Nanobody swaps against an SCP2 sterol-binding domain-containing protein

The target is an SCP2 sterol-binding domain-containing protein from Acidimicrobiales: MPEFLSDEWIAALDEAAQADEHLRDLTADVELKVQQKVTGGPSGDVAYGLTISAGTVRVSSGPLQSADVRFQEDHETAAAIASGSLSAQEAFMTGRLRVGGNLQVLVDHTEVIAALHDVFGNVRAETPLTDRGTGA

The starting nanobody, numbered sequentially along its chain: EVQLVESGGGLVQTGDSLRLSCAASGSISSFAYMAWFRQAPGKQRELVARVYSSGRIYYADFAKVRFTISRDTAKQTVYLQMSSLRPEDTAVYYCAVAGLFGRYWGQGTQVTVSS

Here is the predicted structure of the unmutated complex.
Amino acid sequence: MPEFLSDEWIAALDEAAQADEHLRDLTADVELKVQQKVTGGPSGDVAYGLTISAGTVRVSSGPLQSADVRFQEDHETAAAIASGSLSAQEAFMTGRLRVGGNLQVLVDHTEVIAALHDVFGNVRAETPLTDRGTGA
Amino acid sequence: EVQLVESGGGLVQTGDSLRLSCAASGSISSFAYMAWFRQAPGKQRELVARVYSSGRIYYADFAKVRFTISRDTAKQTVYLQMSSLRPEDTAVYYCAVAGLFGRYWGQGTQVTVSS
């Protein structure tokens, strides 16, 4: 039973990303590294990253050596976004979700990012709420 | 805020055609796609089709032959033309629009296909 932001939860995202046939097609000529960092959780700070290369999408625990785009939010914000009680757009506009790195690269890959949200959302919908650690 | 209004649902017979429409209003940061999803009684919501901002289109396997998605970019409207409808197509059909930071849903329109 994966808890939210655990290594097992991150592995579940990695499995979902690799299994999605449409995502492989959409990313066939994409090179993108995205770093996620969640601060102040029950087990401290958690980092994980997305690496997209030539139709391969991988999710890994820990910080990436380098990233094109970085997202950072505290645990409360991350849980609220994951549960759907706070939109990521609202979090960004109010400073609760920080975005760094090459923002033009992020905008240029909007279709890929939107597709990733869908794939990861399916993982959340299939996980029992008590086991996801969302607090929602 | 983005608002989505679906229309065109209703009760039809097996073999009929139906055209769904969805108009989006408001602004969305970094528009990515418009899409149709559906949810049959007792089932999870499933993707029917997407049309991306680039014009790329994706269909779920069950929809490839009988359904056509299209978009009127001037009106921010997405359509789903459904043909040769079957009882298993009975569902609430939801419009979605996505941007960089997430996806917005309409309230849904019921499609019921009788034998």

Every structure and binding outcome here is a computational prediction, not a measurement.

1. Does Ser29Phe + Arg103Lys compromise recognition of the target? Prediction: No, recognition improves over the start, and this variant becomes the current lead. In the binder's CDR1 loop, Ser29 has no steady contact, whereas Phe29 packs against the target's Val107, plausibly burying nonpolar surface. In CDR3, Lys103 preserves arginine's salt bridge to target Asp118. The binder shifts: its Gly26 and Ile28 form backbone hydrogen bonds to target Gln89, while its Ser30 loosens from target Thr110 and its Tyr52 leaves target His22. Neither swap can take sole credit.

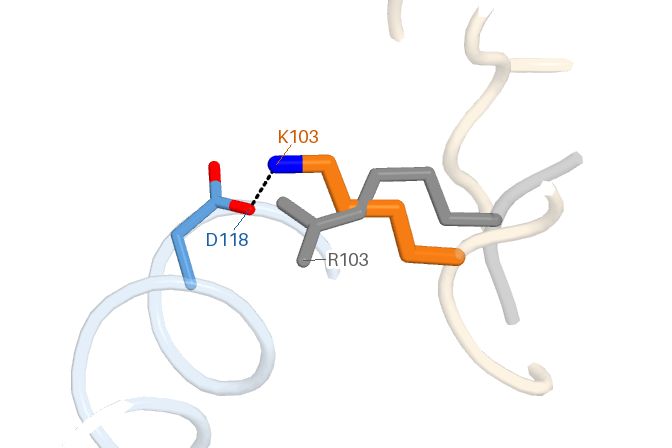
Arg103Lys beside target Asp118, with the old side chain gray, the new one orange and target residues blue. Dashes in these pictures mark polar contacts in a single prediction; the text follows the consensus of the predictions, so the two can differ.

2. Does Ser30Phe + Phe101Arg make the binder stick better? Prediction: No, binding is far worse than the current lead's, and no reliable pose emerges. Binder Ser30 only grazes target Thr110, but Phe101 in CDR3 nestles against target Ala88, Gln89 and Phe92. A charge probably suits that largely nonpolar patch poorly, though bulk at position 30 may also hurt.

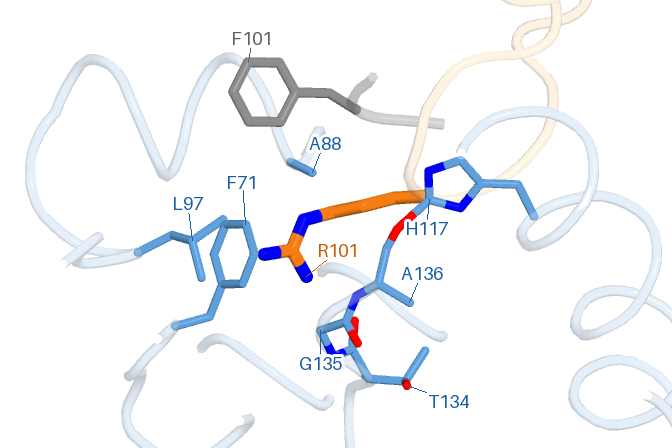
Phe101Arg, overlaid on the current lead's pose, near target Phe71, Ala88, Leu97 and His117.

3. Is binding diminished in the Ala32Arg + Arg50His variant? Prediction: Yes, greatly, and the binder cannot be placed with confidence. Its small Ala32 lies against the target's helical Thr110 and Glu111, while its CDR2 Arg50 just brushes target Asp118. Arginine at 32 might pair with the glutamate, but may simply lack room.

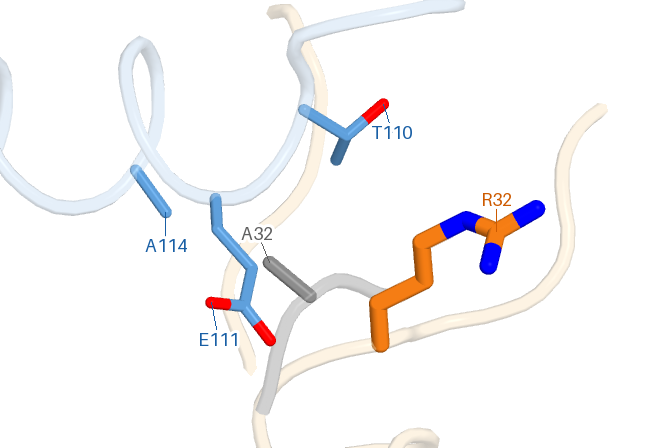
Ala32Arg, overlaid on the current lead's pose, near target Thr110, Glu111 and Ala114.

4. Does Tyr33Glu + Lys103Ser compromise recognition? Prediction: Yes, severely, leaving no dependable pose. Binder Tyr33 rests on target Ala114 and Asp118 and hydrogen-bonds to the latter, which also pairs with binder Lys103. The swaps remove both partners of this aspartate and bring a negative charge nearby, so repulsion is a plausible cause.

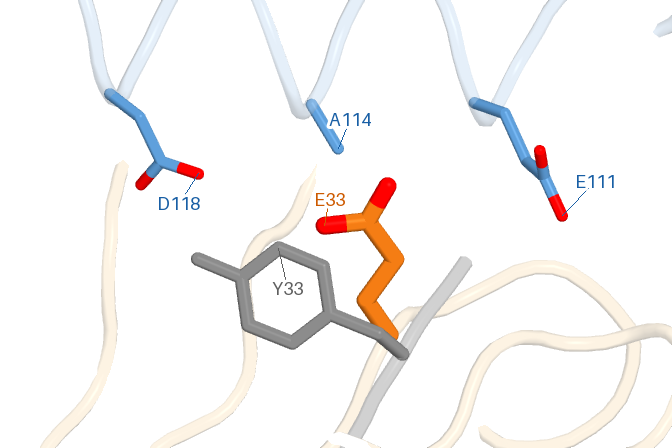
Tyr33Glu, overlaid on the current lead's pose, near target Glu111, Ala114 and Asp118.

5. Does Ala32Ser + Gly99Leu improve binding? Prediction: No, it makes binding much worse, and the pose becomes uncertain. Binder Gly99, in CDR3, skims target Thr110, Ile113, Ala114 and His117. Leucine may crowd this helical face, while serine adds polarity where binder Ala32 packs.

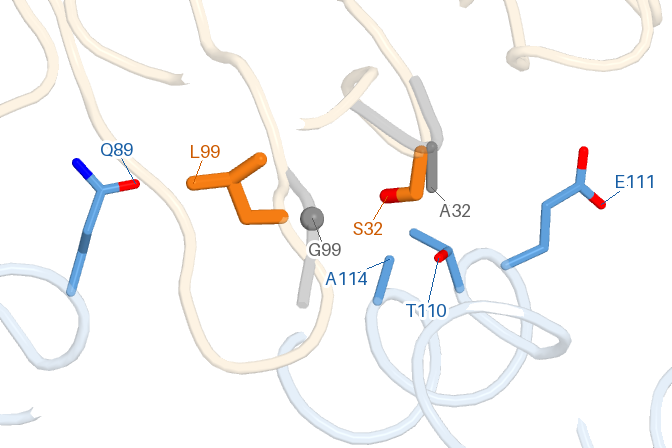
Ala32Ser + Gly99Leu, overlaid on the current lead's pose, near target Gln89, Thr110, Glu111 and Ala114.

6. Is binding diminished with Phe29His + Phe101Tyr? Prediction: Yes, sharply, with no trustworthy pose. Both binder positions stay aromatic but become more polar, one facing target Val107 and the other target Ala88, Gln89 and Phe92. Burying polar groups is costly, so a ring alone may not be enough.

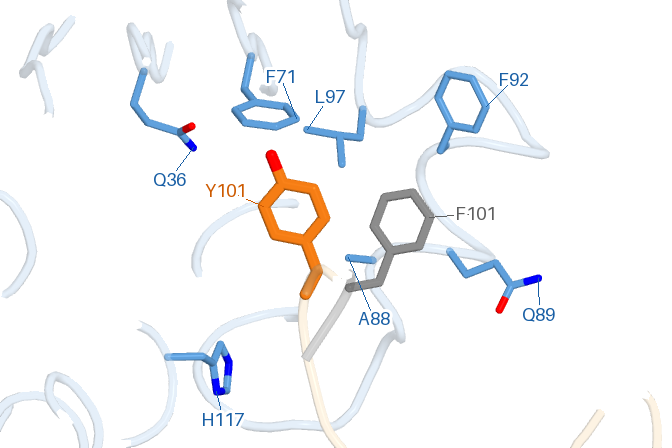
Phe101Tyr among target Phe71, Ala88, Gln89, Phe92 and Leu97.

7. Does Gly26Asp + Phe101Leu compromise recognition? Prediction: Yes, badly. Yet binder Asp26 keeps the backbone hydrogen bond to target Gln89, and Leu101 meets the same target residues as phenylalanine. Binder Gly102 loses its backbone hydrogen bond to target His117, while binder Glu1 and Ser54 gain hydrogen bonds to target Ser87 and Glu111, respectively. These contacts do not explain so large a drop.

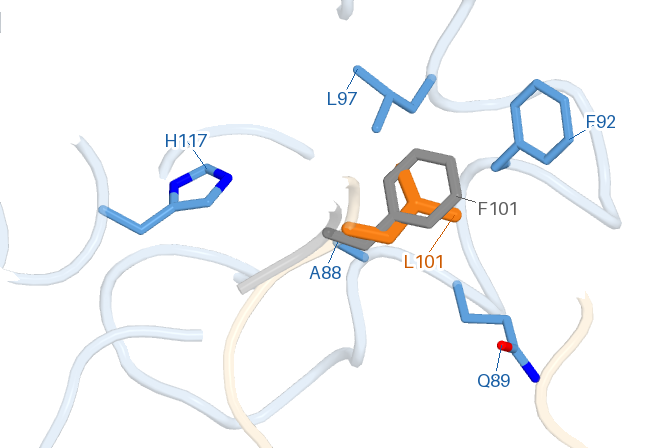
Phe101Leu beside target Ala88, Gln89, Phe92, Leu97 and His117.

8. Does Ala98Met + Gly102Glu help the binder hold on? Prediction: No, binding is far weaker, and no clear pose is found. In the current lead's CDR3, Ala98 lightly touches target Ala114, and Gly102's backbone hydrogen-bonds to target His117. Longer side chains could distort the loop between them.

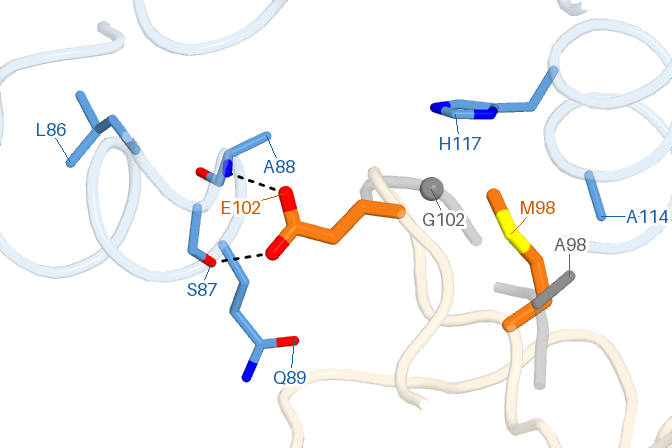
Ala98Met + Gly102Glu near target Ser87, Gln89, Ala114 and His117.

9. Is binding diminished in the Phe29Ser + Phe101Leu variant? Prediction: Yes, diminished. Binder Ser29 gives up the packing on target Val107, while Leu101 retains phenylalanine's partners and adds a backbone hydrogen bond to target Gln89. The binder shifts, its Gly26 and Ile28 releasing Gln89 as its Tyr52 returns to target His22 and Leu26. This partial reversal of trial 1 suggests that Phe29 helps position CDR1.

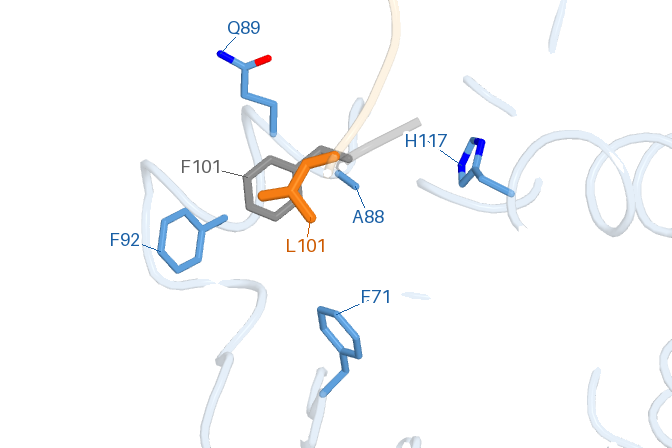
Phe101Leu beside target Phe71, Ala88, Gln89, Phe92 and His117.

10. Does Ser30Thr + Gly102Ala compromise recognition? Prediction: No, recognition is about the same, and the current lead stays. With its extra methyl group, binder Thr30 packs against target Val107 and Thr110. Binder Ala102 trades the hydrogen bond to target His117 for packing on Gln89. Binder Gly26 and Ile28 let go of Gln89, while Tyr52 gains target His22 and Leu26. Gains and losses appear to balance.

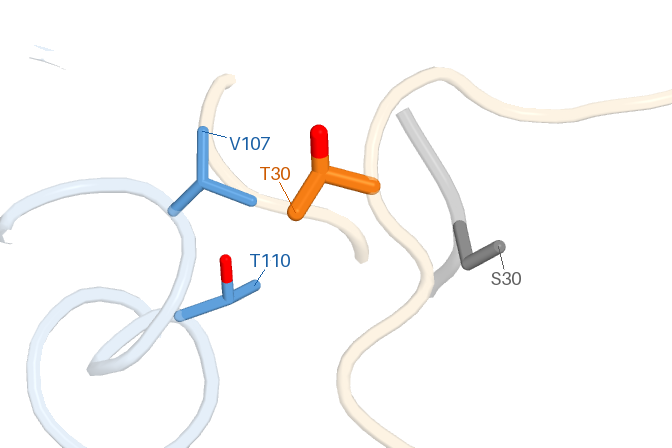
Ser30Thr beside target Val107 and Thr110.

11. Does Ile28Thr + Phe101Lys make the binder stick better? Prediction: No, binding is much worse, without a credible pose. Binder Ile28 lies against target Gln89, Phe92 and Met93, adjoining the surface covered by Phe101. A smaller polar residue and a charged one probably both match this greasy region poorly.

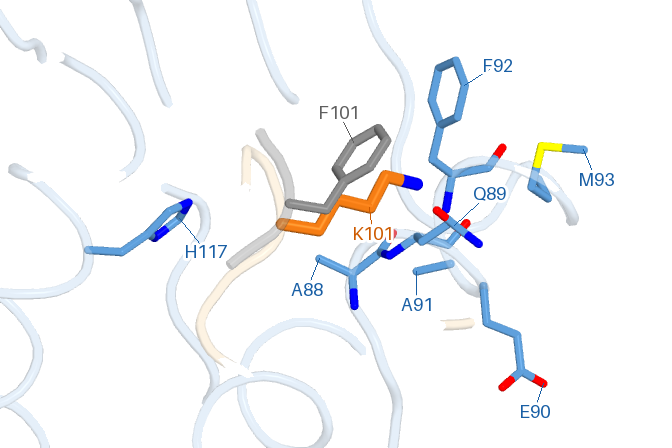
Phe101Lys, overlaid on the current lead's pose, near target Ala88, Gln89, Phe92 and Met93.

12. Is binding diminished with Ala32His + Ala98Tyr? Prediction: Yes, drastically, and the placement is unresolved. Both binder alanines face the target helix carrying Thr110, Glu111 and Ala114. Rings in their place may prevent a close approach.

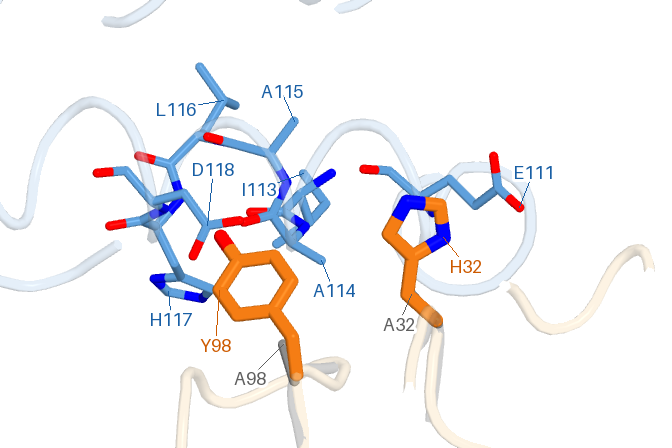
Ala32His + Ala98Tyr, overlaid on the current lead's pose, near target Glu111, Ala114, His117 and Asp118.

13. Does Phe29Ser + Gly99Leu compromise recognition? Prediction: Yes, recognition is compromised. Binder Ser29 again has no steady partner, and the pose shifts with the same exchange of Gln89 contacts for His22 and Leu26 on the target as in trial 9. Binder Leu99 only brushes target Gln89 and Ala114. Leucine can therefore be accommodated here, but adds little packing.

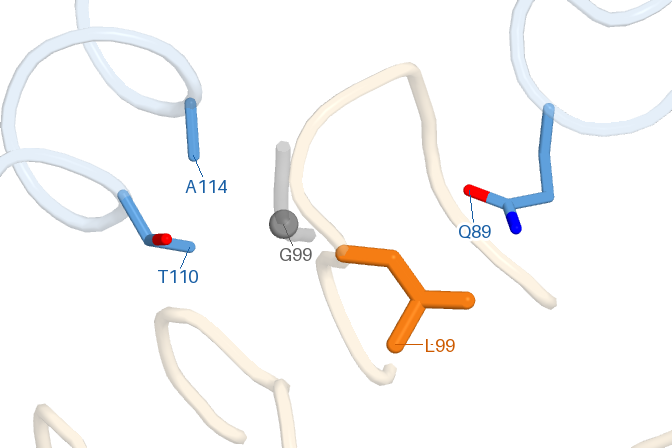
Gly99Leu near target Gln89, Thr110 and Ala114.

14. Does Gly99Leu + Tyr104Leu improve binding? Prediction: No, binding falls steeply, and no pose is convincing. Binder Tyr104 makes only glancing contact with target Ser87 and Gln89, so lost contacts explain little. Enlarging position 99 while removing that ring may reshape CDR3.

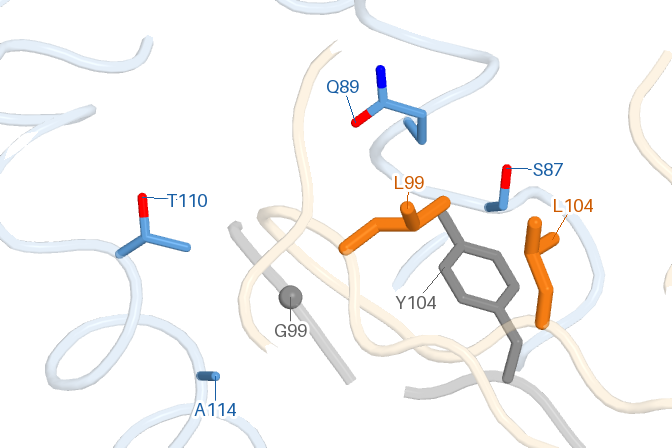
Gly99Leu + Tyr104Leu near target Ser87, Gln89, Thr110 and Ala114.

15. Is binding diminished in the Gly99Arg + Tyr104Arg variant? Prediction: Yes, heavily, again with an uncertain pose. The target residues nearest these binder positions, including Ile113, Ala114 and Gln89, offer no negative charge, so the long arginines may add bulk without finding partners.

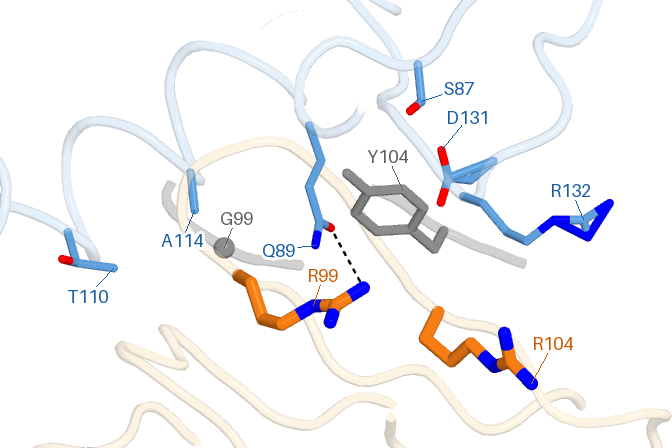
Gly99Arg + Tyr104Arg near target Ser87, Gln89, Thr110 and Ala114.

16. Does Tyr33Gly + Phe101Ser compromise recognition? Prediction: Yes, severely, and no reliable complex emerges. The binder loses the ring covering target Ala114 and Asp118 and the one against target Ala88, Gln89 and Phe92. Such small replacements probably leave both surfaces poorly covered.

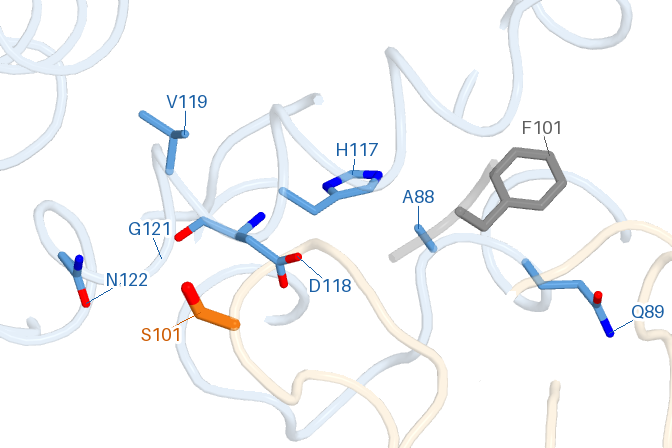
Phe101Ser, overlaid on the current lead's pose, near target Ala88, Gln89, His117 and Asp118.

17. Does Ala98Gly + Gly102Gln strengthen binding? Prediction: No, it makes binding far worse, with no dependable placement. Binder position 98 loses the methyl group near target Ala114, and position 102, beside target His117, gains a long side chain. Since alanine at 102 is tolerated in trial 10, size may matter there, though a more flexible loop could also contribute.

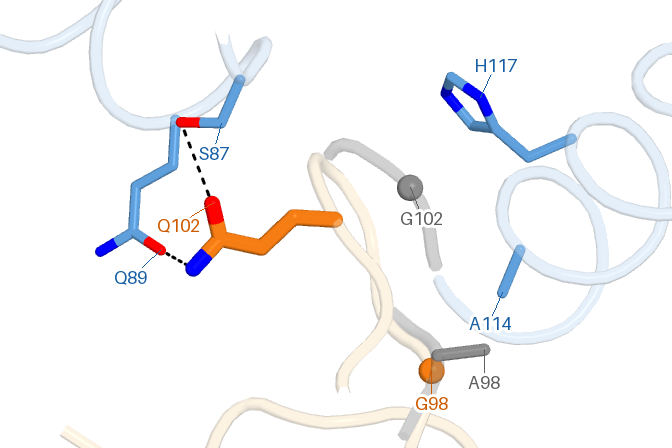
Ala98Gly + Gly102Gln near target Ser87, Gln89, Ala114 and His117.

18. Is binding diminished with Phe31Ile + Lys103Ala? Prediction: No, it is enhanced, and this variant becomes the current lead. Binder Phe31 has no steady contact, whereas Ile31 lightly meets target Thr110. Binder Ala103 abandons the salt bridge to target Asp118, which thus appears dispensable. The pose shifts, and binder Ser27 and Phe29 replace Gly26 and Ile28 in backbone hydrogen bonding to target Gln89, with Phe29 also packing against it. This reseating of CDR1 may explain the gain, but neither swap is tested alone.

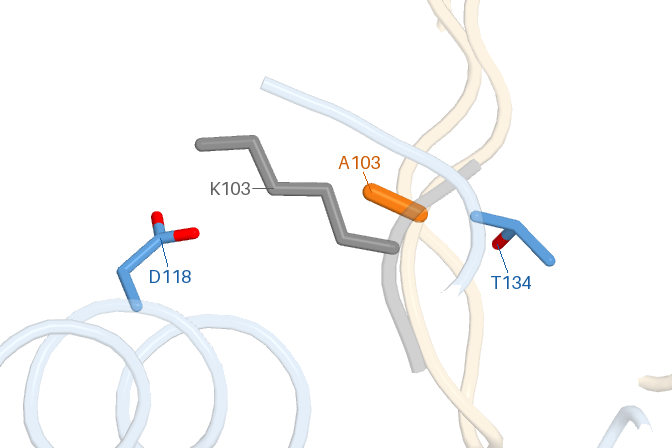
Lys103Ala near target Asp118 and Thr134.

The best design overall comes from trial 18 and carries Ser29Phe + Phe31Ile + Arg103Ala relative to the start. It is predicted to bind far better than the starting nanobody, with moderate confidence in the modelled interface.

Its sequence is: EVQLVESGGGLVQTGDSLRLSCAASGSIFSIAYMAWFRQAPGKQRELVARVYSSGRIYYADFAKVRFTISRDTAKQTVYLQMSSLRPEDTAVYYCAVAGLFGAYWGQGTQVTVSS

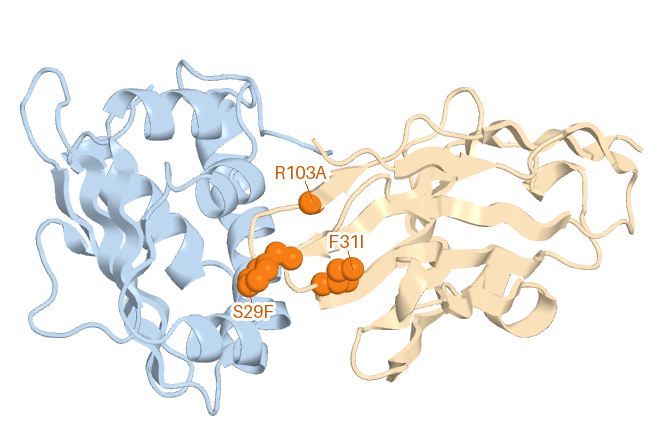
The final complex, with the target pale blue, the binder pale orange and side chains that differ from the start as orange spheres.

The predictions favor a binder that covers this target's nonpolar helical surfaces with hydrophobic side chains. Binder Phe29 spans target Gln89, Met93, Leu103 and Val107. Binder Phe101 meets target Ala88, Gln89, Phe92 and Leu97, and the never-varied Leu100 lies against target Leu106, Thr110 and Ile113. Backbone hydrogen bonds flank this packing, from binder Ser27 and Phe29 to target Gln89, and from binder Leu100 and Gly102 to target His117. Binder Ser30 hydrogen-bonds to target Thr110, while Tyr52 packs on target Glu111 and Arg56 forms a salt bridge with it.

They also favor small binder residues close to the target: alanine at 32 and 98, glycine at 99, serine or threonine at 30, and glycine or alanine at 102. Position 103 needs no positive charge. The swaps to avoid are polar or charged replacements for Phe29 and Phe101, even leucine at 101, bulk at the small positions, and loss of Tyr33 or Tyr104. Because every trial pairs two swaps, these preferences for individual positions remain inferences.